Side-chain changes in a minibinder designed against a bacterial DUF86 domain-containing protein

Sequence of the target, a bacterial DUF86 domain-containing protein: MIASSDLGVITEKLILLRQYLGELSEIKDITFNYYMGNKIVKRGAERLLQLLVEVASDINGALLTMGDKTPPESYYESFIKAGKAGLIPDQLAKRLAPSSGLRNRIVHEYGEYKDSIVYKNIKSIHKNYSDYLRSINNYLQKKKI

Sequence of the starting binder: SMSPEDKAFIKFLRELVEEAKGGSDETKERAEQVLFELMKRSKNEEMPRALRDLVLELINAMLD

The two are predicted to dock like this:
Amino acid sequence: MIASSDLGVITEKLILLRQYLGELSEIKDITFNYYMGNKIVKRGAERLLQLLVEVASDINGALLTMGDKTPPESYYESFIKAGKAGLIPDQLAKRLAPSSGLRNRIVHEYGEYKDSIVYKNIKSIHKNYSDYLRSINNYLQKKKI
Amino acid sequence: SMSPEDKAFIKFLRELVEEAKGGSDETKERAEQVLFELMKRSKNEEMPRALRDLVLELINAMLD
């Protein structure tokens, strides 16, 4: 069903996702005061959260398209559809879909309020996207594709 | 059948997967470098099923 070039692209994105999670892990346990006082850490966290949402959404779209589904129209929809299609557990999809809202705030907002919201979400984002990566790997191994 | 070089590479990857399950930071950094090289290979040539399955196993081991 899935062409091998499509699986190569998906595998590449899985490798990138793991790399970004590793980078995020380096800062997930820092204190609030350290985060708020370190502009480089703030920019790194913001970029990593954006990349996680975008790369996972790309994986969702690629797998959904291979299943003859229409492409999702938003990051939020991509996770909801991934859950409905059985790529990830539905409960995980419901935890991941709100990440689109966090990504949108990062892009459009500035200041300490946005910074505090990003900080508060680092640990949960790391956990939820780690669970995502595990779920996609399990899906691919079980489908023997 | 596979060439001796291909068989050795598969054996190397299987050993790396088992070492990564042990969880040392040094092994995970080595695994990350290997994954990066495999990612570059996948852009230029088709990755065999057996190799792709090992990549997925390695990724899972690095999450633990």
């Amino acid at each position: 069903m899935i062409a091998s070039s499509d699986l190569g692209v998906i595998t590449e994105k899985l490798i990138l996702l793991r790399q970004y999670l590793g980078e995020l892990s380096e800062i997930k346990d820092i204190t609030f005061n350290y985060y708020m006082g370190n502009k480089i850490v703030k920019r790194g966290a913001e970029r990593l959260l954006q990349l996680l949402v975008e790369v996972a959404s790309d994986i969702n779209g690629a797998l959904l398209t291979m299943g003859d589904k229409t492409p999702p129209e938003s990051y939020y929809e991509s996770f909801i559809k991934a859950g409905k299609a059985g790529l990830i557990p539905d409960q995980l999809a419901k935890r991941l879909a709100p990440s689109s809202g966090l990504r949108n705030r990062i892009v459009h907002e500035y200041g300490e309020y946005k910074d505090s919201i990003v900080y508060k979400n680092i640990k949960s984002i790391h956990k939820n996207y780690s669970d995502y990566l595990r779920s996609i790997n399990n899906y691919l191994q079980k489908k023997k594709i | 059948s596979m060439s001796p070089e291909d068989k050795a590479f598969i054996k190397f990857l299987r050993e790396l997967v088992e070492e990564a399950k042990g969880g040392s930071d040094e092994t995970k950094e080595r695994a990350e470098q290997v994954l990066f090289e495999l990612m570059k290979r996948s852009k230029n040539e088709e990755m065999p099923r057996a190799l792709r399955d090992l990549v997925l196993e390695l990724i899972n081991a690095m999450l633990d």

All structures and outcomes below come from a predictive model rather than from measurement, and real binding may differ.

1. The first variant, K43R, changed a loop lysine of the binder that lay against target E12 and formed a salt bridge with it. Predicted affinity was essentially unchanged, and the starting design remained the incumbent. Arginine, also long and positively charged, made the same interactions, although binder E46 and R52 lost contact with target S4 and L7, respectively.

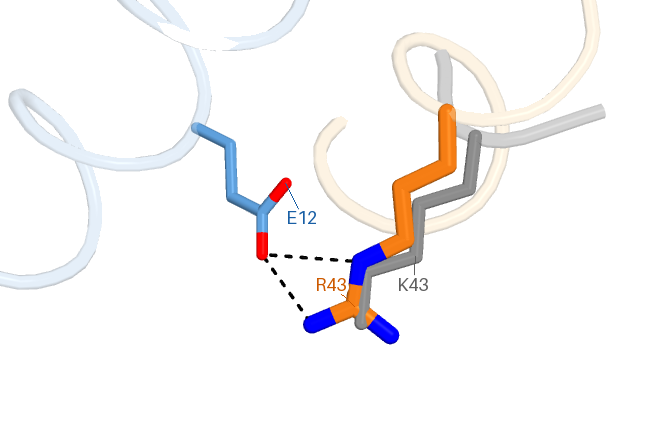
K43R beside target E12, with the old side chain gray, the new one orange and target residues blue, as in all the close-ups. Only one of the repeated predictions is pictured each time, with dashes for its possible hydrogen bonds; the text goes by what most predictions agree on, which may be fewer bonds.

2. L56I altered a leucine in the binder's third helix that rested on target N137, L140 and Q141 and hydrogen-bonded to N137 through its backbone. The predicted effect was neutral, so leucine stayed. Isoleucine reached the same residues without the hydrogen bond, suggesting that the site accepted either shape of aliphatic side chain.

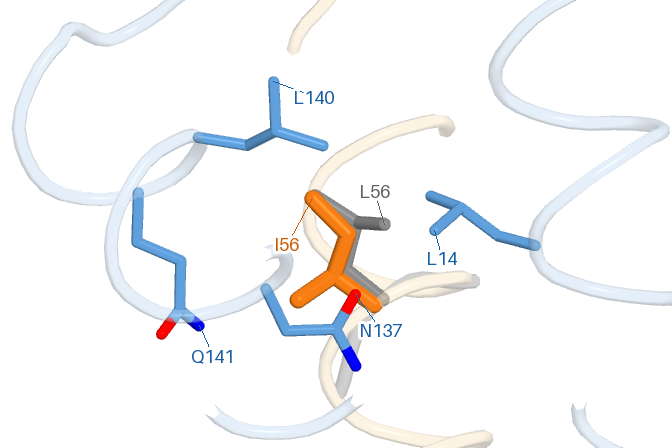
L56I with target L14, N137, L140 and Q141.

3. Near the binder's C-terminus, L63R replaced a leucine that sat against target L133 and R134. The predicted effect was strongly negative, and the change was discarded. The model could no longer place the binder reliably. Arginine probably removed useful hydrophobic contact while bringing a positive charge close to that of target R134.

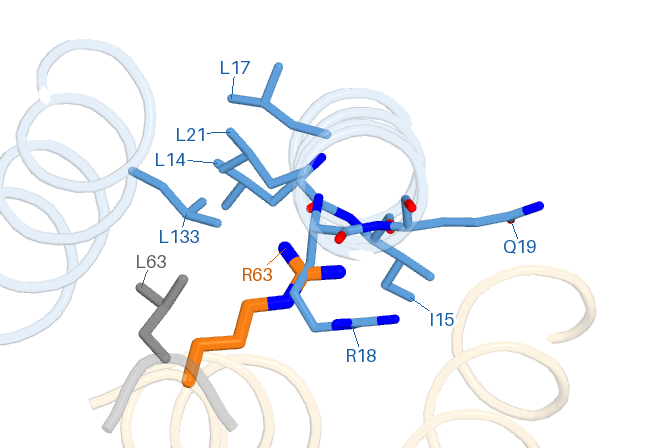
L63R, overlaid on the incumbent's pose, with target L14, I15, L17, R18, Q19, L21 and L133.

4. D53L changed a third-helix aspartate that only grazed target Q141. Predicted affinity increased, and the variant became the incumbent. The leucine lay against target K144. A lysine offers a long hydrocarbon stem as well as a charge, and a nonpolar neighbor may have used this edge of the site better than the short carboxylate had.

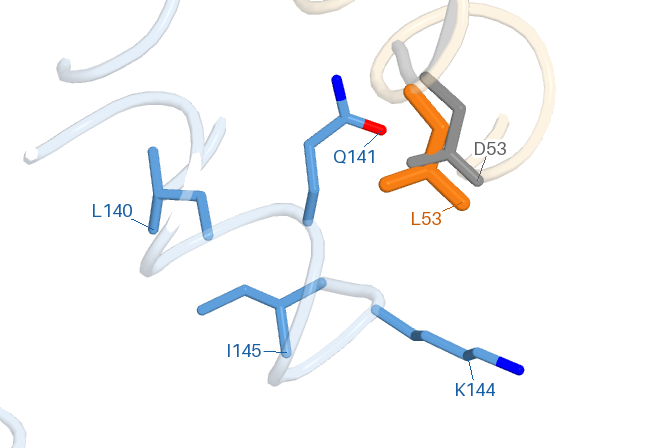
D53L with target L140, Q141, K144 and I145.

5. The next variant was E32D+L35A+R49I. In the binder's second helix, E32 formed a salt bridge with target R18 and L35 contacted target I15; in the third, R49 leaned on target K144 and hydrogen-bonded to its backbone. The variant was inferior by the score and was set aside. D32 kept the salt bridge, A35 only brushed target I15 and Q19, and I49 touched K144 without the hydrogen bond. Thinner packing or the lost bond could have been responsible, but the changes were not separated.

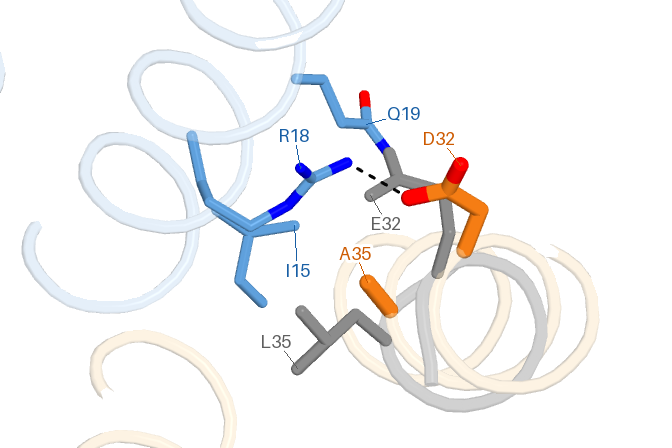
E32D and L35A with target I15, R18 and Q19.

6. E46K+R49M+L63F changed three binder residues: E46, which touched and hydrogen-bonded to target S4; R49, which engaged target K144 and its backbone; and L63, which met target L133 and R134. Predicted affinity decreased sharply, and the incumbent stood. No dependable binding arrangement emerged. Position 63 had already proved sensitive, making the bulky ring a suspect, though the other changes also removed hydrogen-bonding groups.

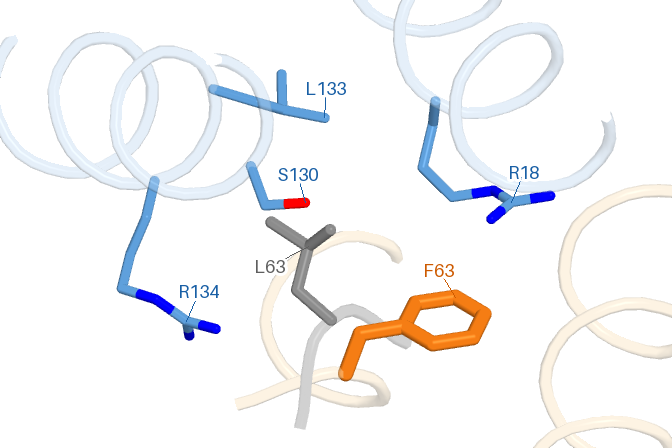
L63F, overlaid on the incumbent's pose, with target R18, S130, L133 and R134.

7. In S3T+G22K+M62I, binder S3, in a loop, and G22, in the first helix, had no consistent contact with the target, whereas M62 lay against target R18. The combination was expected to enhance affinity, and all three changes were carried forward. T3 and K22 stayed clear of the target, while I62 kept the contact with R18 and added a hydrogen bond from its own backbone. That bond might have helped, as might replacing a flexible glycine within a helix.

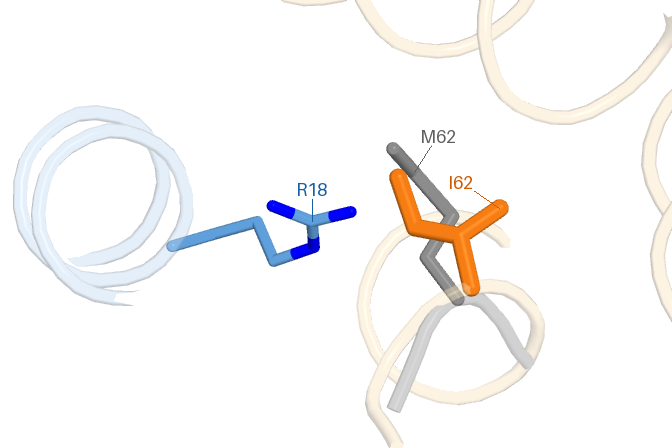
M62I beside target R18.

8. L35I+K43S+L56I altered binder residues that contacted target I15 (L35), E12 (K43), and N137, L140 and Q141 (L56, with its backbone hydrogen bond to N137). By the score this variant was far inferior, and it was dropped. Its position on the target was too uncertain for contacts to be assigned. Because L56I alone had been tolerated earlier, the cause more likely involved the other changes or their combination.

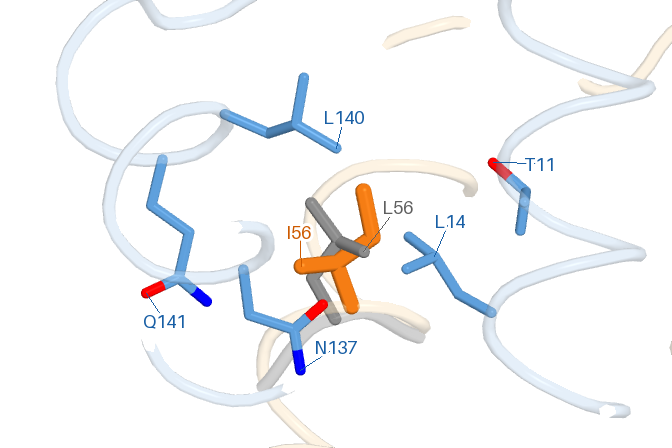
L56I with target T11, L14, N137, L140 and Q141.

9. I62M restored the binder's original methionine in place of the isoleucine that touched target R18 and hydrogen-bonded to it through the backbone. Predicted affinity hardly moved, and I62 was retained. Methionine kept the contact but not the bond. The gain in variant 7 therefore probably owed little to that bond, and may have come from S3T or G22K, away from the interface.

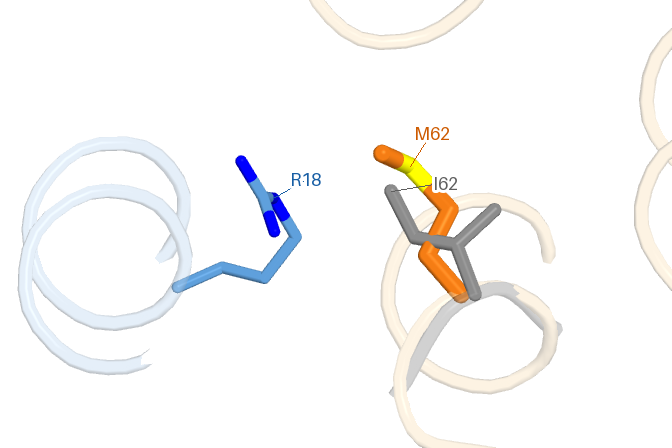
I62M beside target R18.

10. E57D shortened a third-helix glutamate of the binder that made only glancing contact with target Q141. The predicted effect was negative, so glutamate stayed. Aspartate actually gained a hydrogen bond to Q141, and the contacts thus did not explain the result. Its weaker tendency to form a helix was one possible cost.

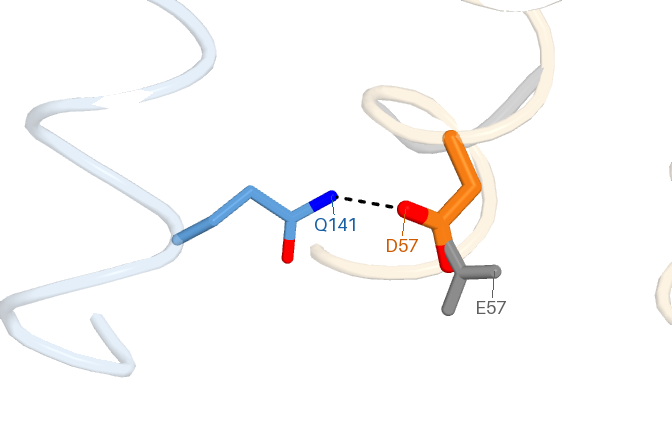
E57D beside target Q141.

11. P48A replaced a proline early in the binder's third helix that had no regular contact with the target. This variant was superior by the score and took over as the incumbent. Alanine merely skimmed target S4, but the binder's second helix changed its contacts: E29 gained packing and a salt bridge with target R18, and E32 reached target I15, while L35 left I15 and M39 left E12 and I15. Removing the rigid proline may have let the helices settle differently against the target.

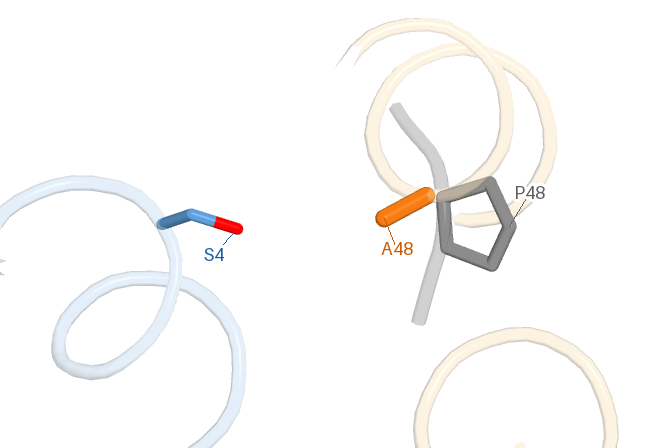
P48A beside target S4.

12. E45V changed a binder glutamate at the start of the third helix, in faint contact with target S4. It made no appreciable difference to predicted affinity and was not adopted. Valine had no persistent contact with the target, and binder E29 lost its packing against target R18. Position 45 appeared too peripheral for its charge to matter much.

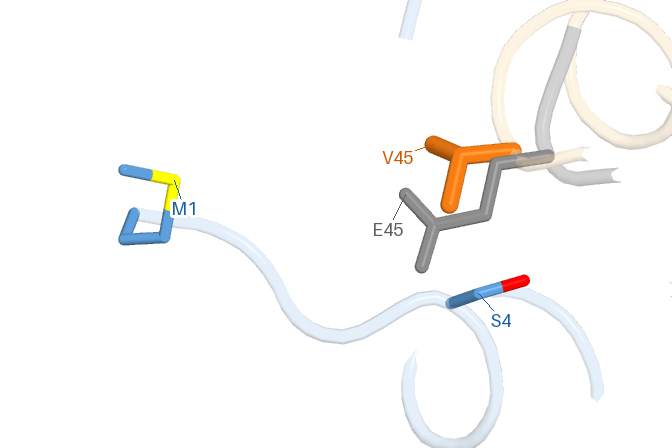
E45V with target M1 and S4.

13. E32D+M39K+L63Y changed binder E32, which now lay against target I15 and R18 and paired with the charge of R18; M39, which met target G8 and T11; and L63, still against target L133 and R134. The variant was expected to reduce affinity greatly and was rejected. The model found no trustworthy placement for it. As in variants 3 and 6, a larger residue had displaced L63, but the shortened acid or the new charge at position 39 could also have contributed.

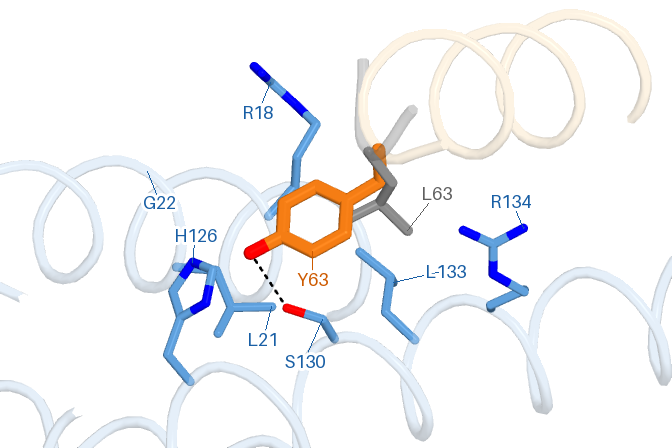
L63Y, overlaid on the incumbent's pose, with target R18, L21, G22, H126, S130, L133 and R134.

14. K43S was then tested alone, on an incumbent whose loop lysine no longer held any lasting contact with the target. Predicted affinity stayed level, and the incumbent was kept. Serine likewise stood apart from the target, while binder R49 gained contact with target I145. With its early salt bridge already gone, the lysine seemed dispensable, although this might not have held for the earlier design behind variant 8.

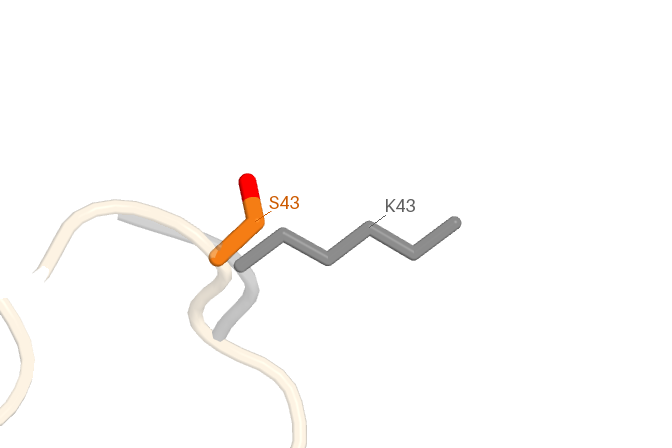
K43S, with no target residue near enough to be drawn.

15. M39L replaced the second-helix methionine that rested on target G8 and T11. The variant was neither superior nor inferior by the score, so methionine remained. Leucine touched only T11, and binder R52 lost its own contact with that residue. A somewhat shorter hydrophobic side chain apparently served about as well here.

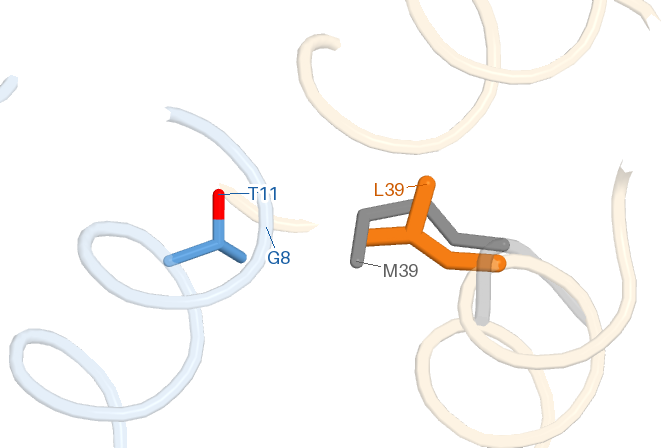
M39L with target G8 and T11.

16. E29I+A48S+L56A altered binder E29, packed and salt-bridged against target R18; A48, just within reach of target S4; and L56, which covered target N137, L140 and Q141 and bonded to N137 through its backbone. The net predicted effect was negligible, and none of the changes was kept. I29 still touched R18 without the salt bridge, S48 remained marginal, and A56 gave up L140 and the hydrogen bond. Binder I59 and L63 gained contact with target N137 and S130, respectively, while binder E32 lost its packing on R18 and R52 left target T11. The new contacts may have offset the losses.

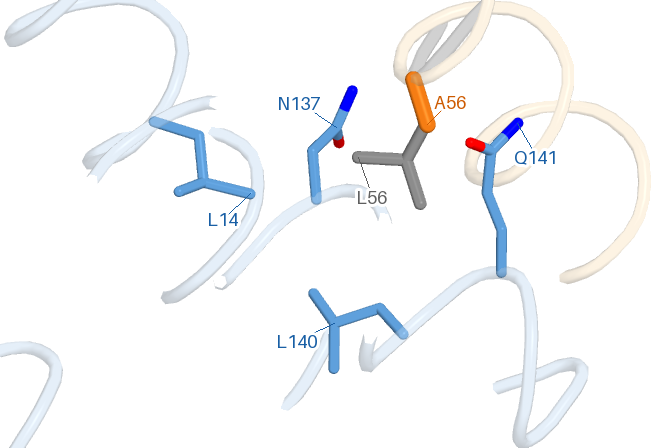
L56A with target L14, N137, L140 and Q141.

17. In A31L+L35T+R52M, binder A31 and L35 in the second helix made no sustained contact with the target, while R52 lay against target L7 and T11 and hydrogen-bonded to the backbone of target I145. Predicted affinity increased, making this variant the incumbent. L31 and T35 stayed off the target, and M52 nestled against L7 and I145. Binder M39 and R49 also reached L7, R49 moved its hydrogen bond from the backbone of target K144 to that of I145, and binder N60 lost a bond to target N138. Methionine plausibly suited this hydrophobic patch better than arginine, though its share of the gain was not isolated.

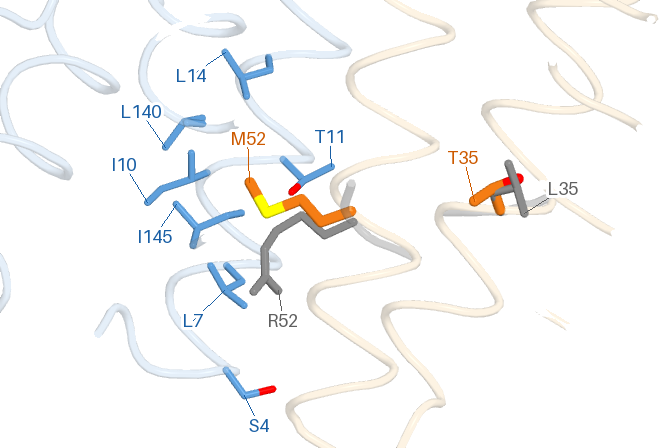
R52M and L35T with target S4, L7, I10, T11, L14, L140 and I145.

18. E32N replaced the binder glutamate that lay against target I15 and R18 and formed a salt bridge with R18. The predicted effect was strongly negative, and glutamate was retained. Asparagine lost R18 and scarcely reached I15; binder I59 gained contact with I15, and R49 parted from target L7. The shorter, neutral side chain probably failed on both charge and reach. Aspartate had preserved the salt bridge in variant 5, but was never tried alone.

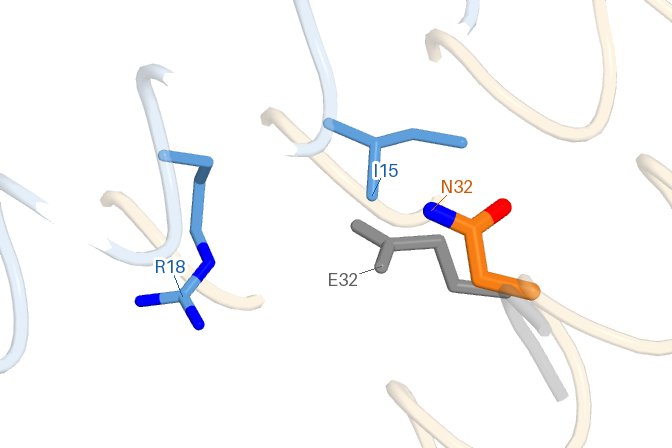
E32N with target I15 and R18.

The best design overall was variant 17, which carried S3T+G22K+A31L+L35T+P48A+R52M+D53L+M62I. It was far superior to the starting design by the score, and its interface was predicted with confidence.

Its sequence was: SMTPEDKAFIKFLRELVEEAKKGSDETKERLEQVTFELMKRSKNEEMARALMLLVLELINAILD

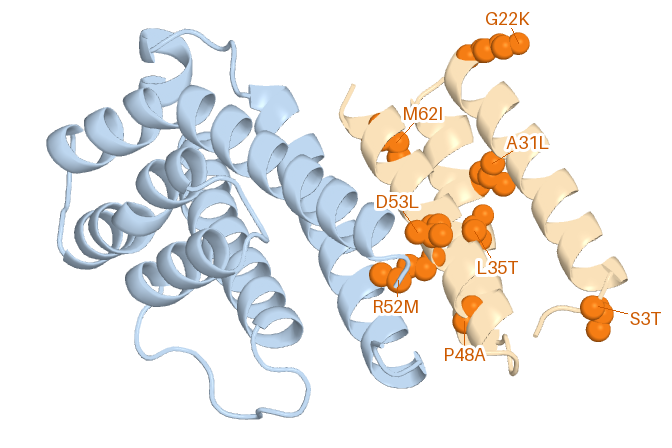
The final complex, with the target pale blue, the binder pale orange and the side chains that differ from the start shown as orange spheres.

Taken together, the predictions favored a mostly nonpolar binding face with a few well-placed polar groups. The clearest preferences were for glutamate at binder position 32, against target I15 and R18, and leucine at 63, against target L133 and R134. Between them and the far end of the site, binder F36 covered target T11, E12 and I15; V55 met T11 and I15; I59 met L14, R18 and L133; and N60 hydrogen-bonded to N137. None of these four was varied. Around target L7 and the target's C-terminus, the favored design had methionine at binder position 52, leucine at 53, finally resting on target Q141, and R49 bonded to the backbones of target I2 and I145. Alanine was preferred to proline at 48, apparently through an indirect effect.

Binder positions 39, 56 and 62 accepted alternative hydrophobic residues, 43 and 45 mattered little, and the salt bridge from binder E29 appeared less important than that from E32. The predictions argued against asparagine at 32, aspartate at 53 or 57, and arginine at 63. Aromatic residues at 63 were also suspect, although they were seen only alongside other changes.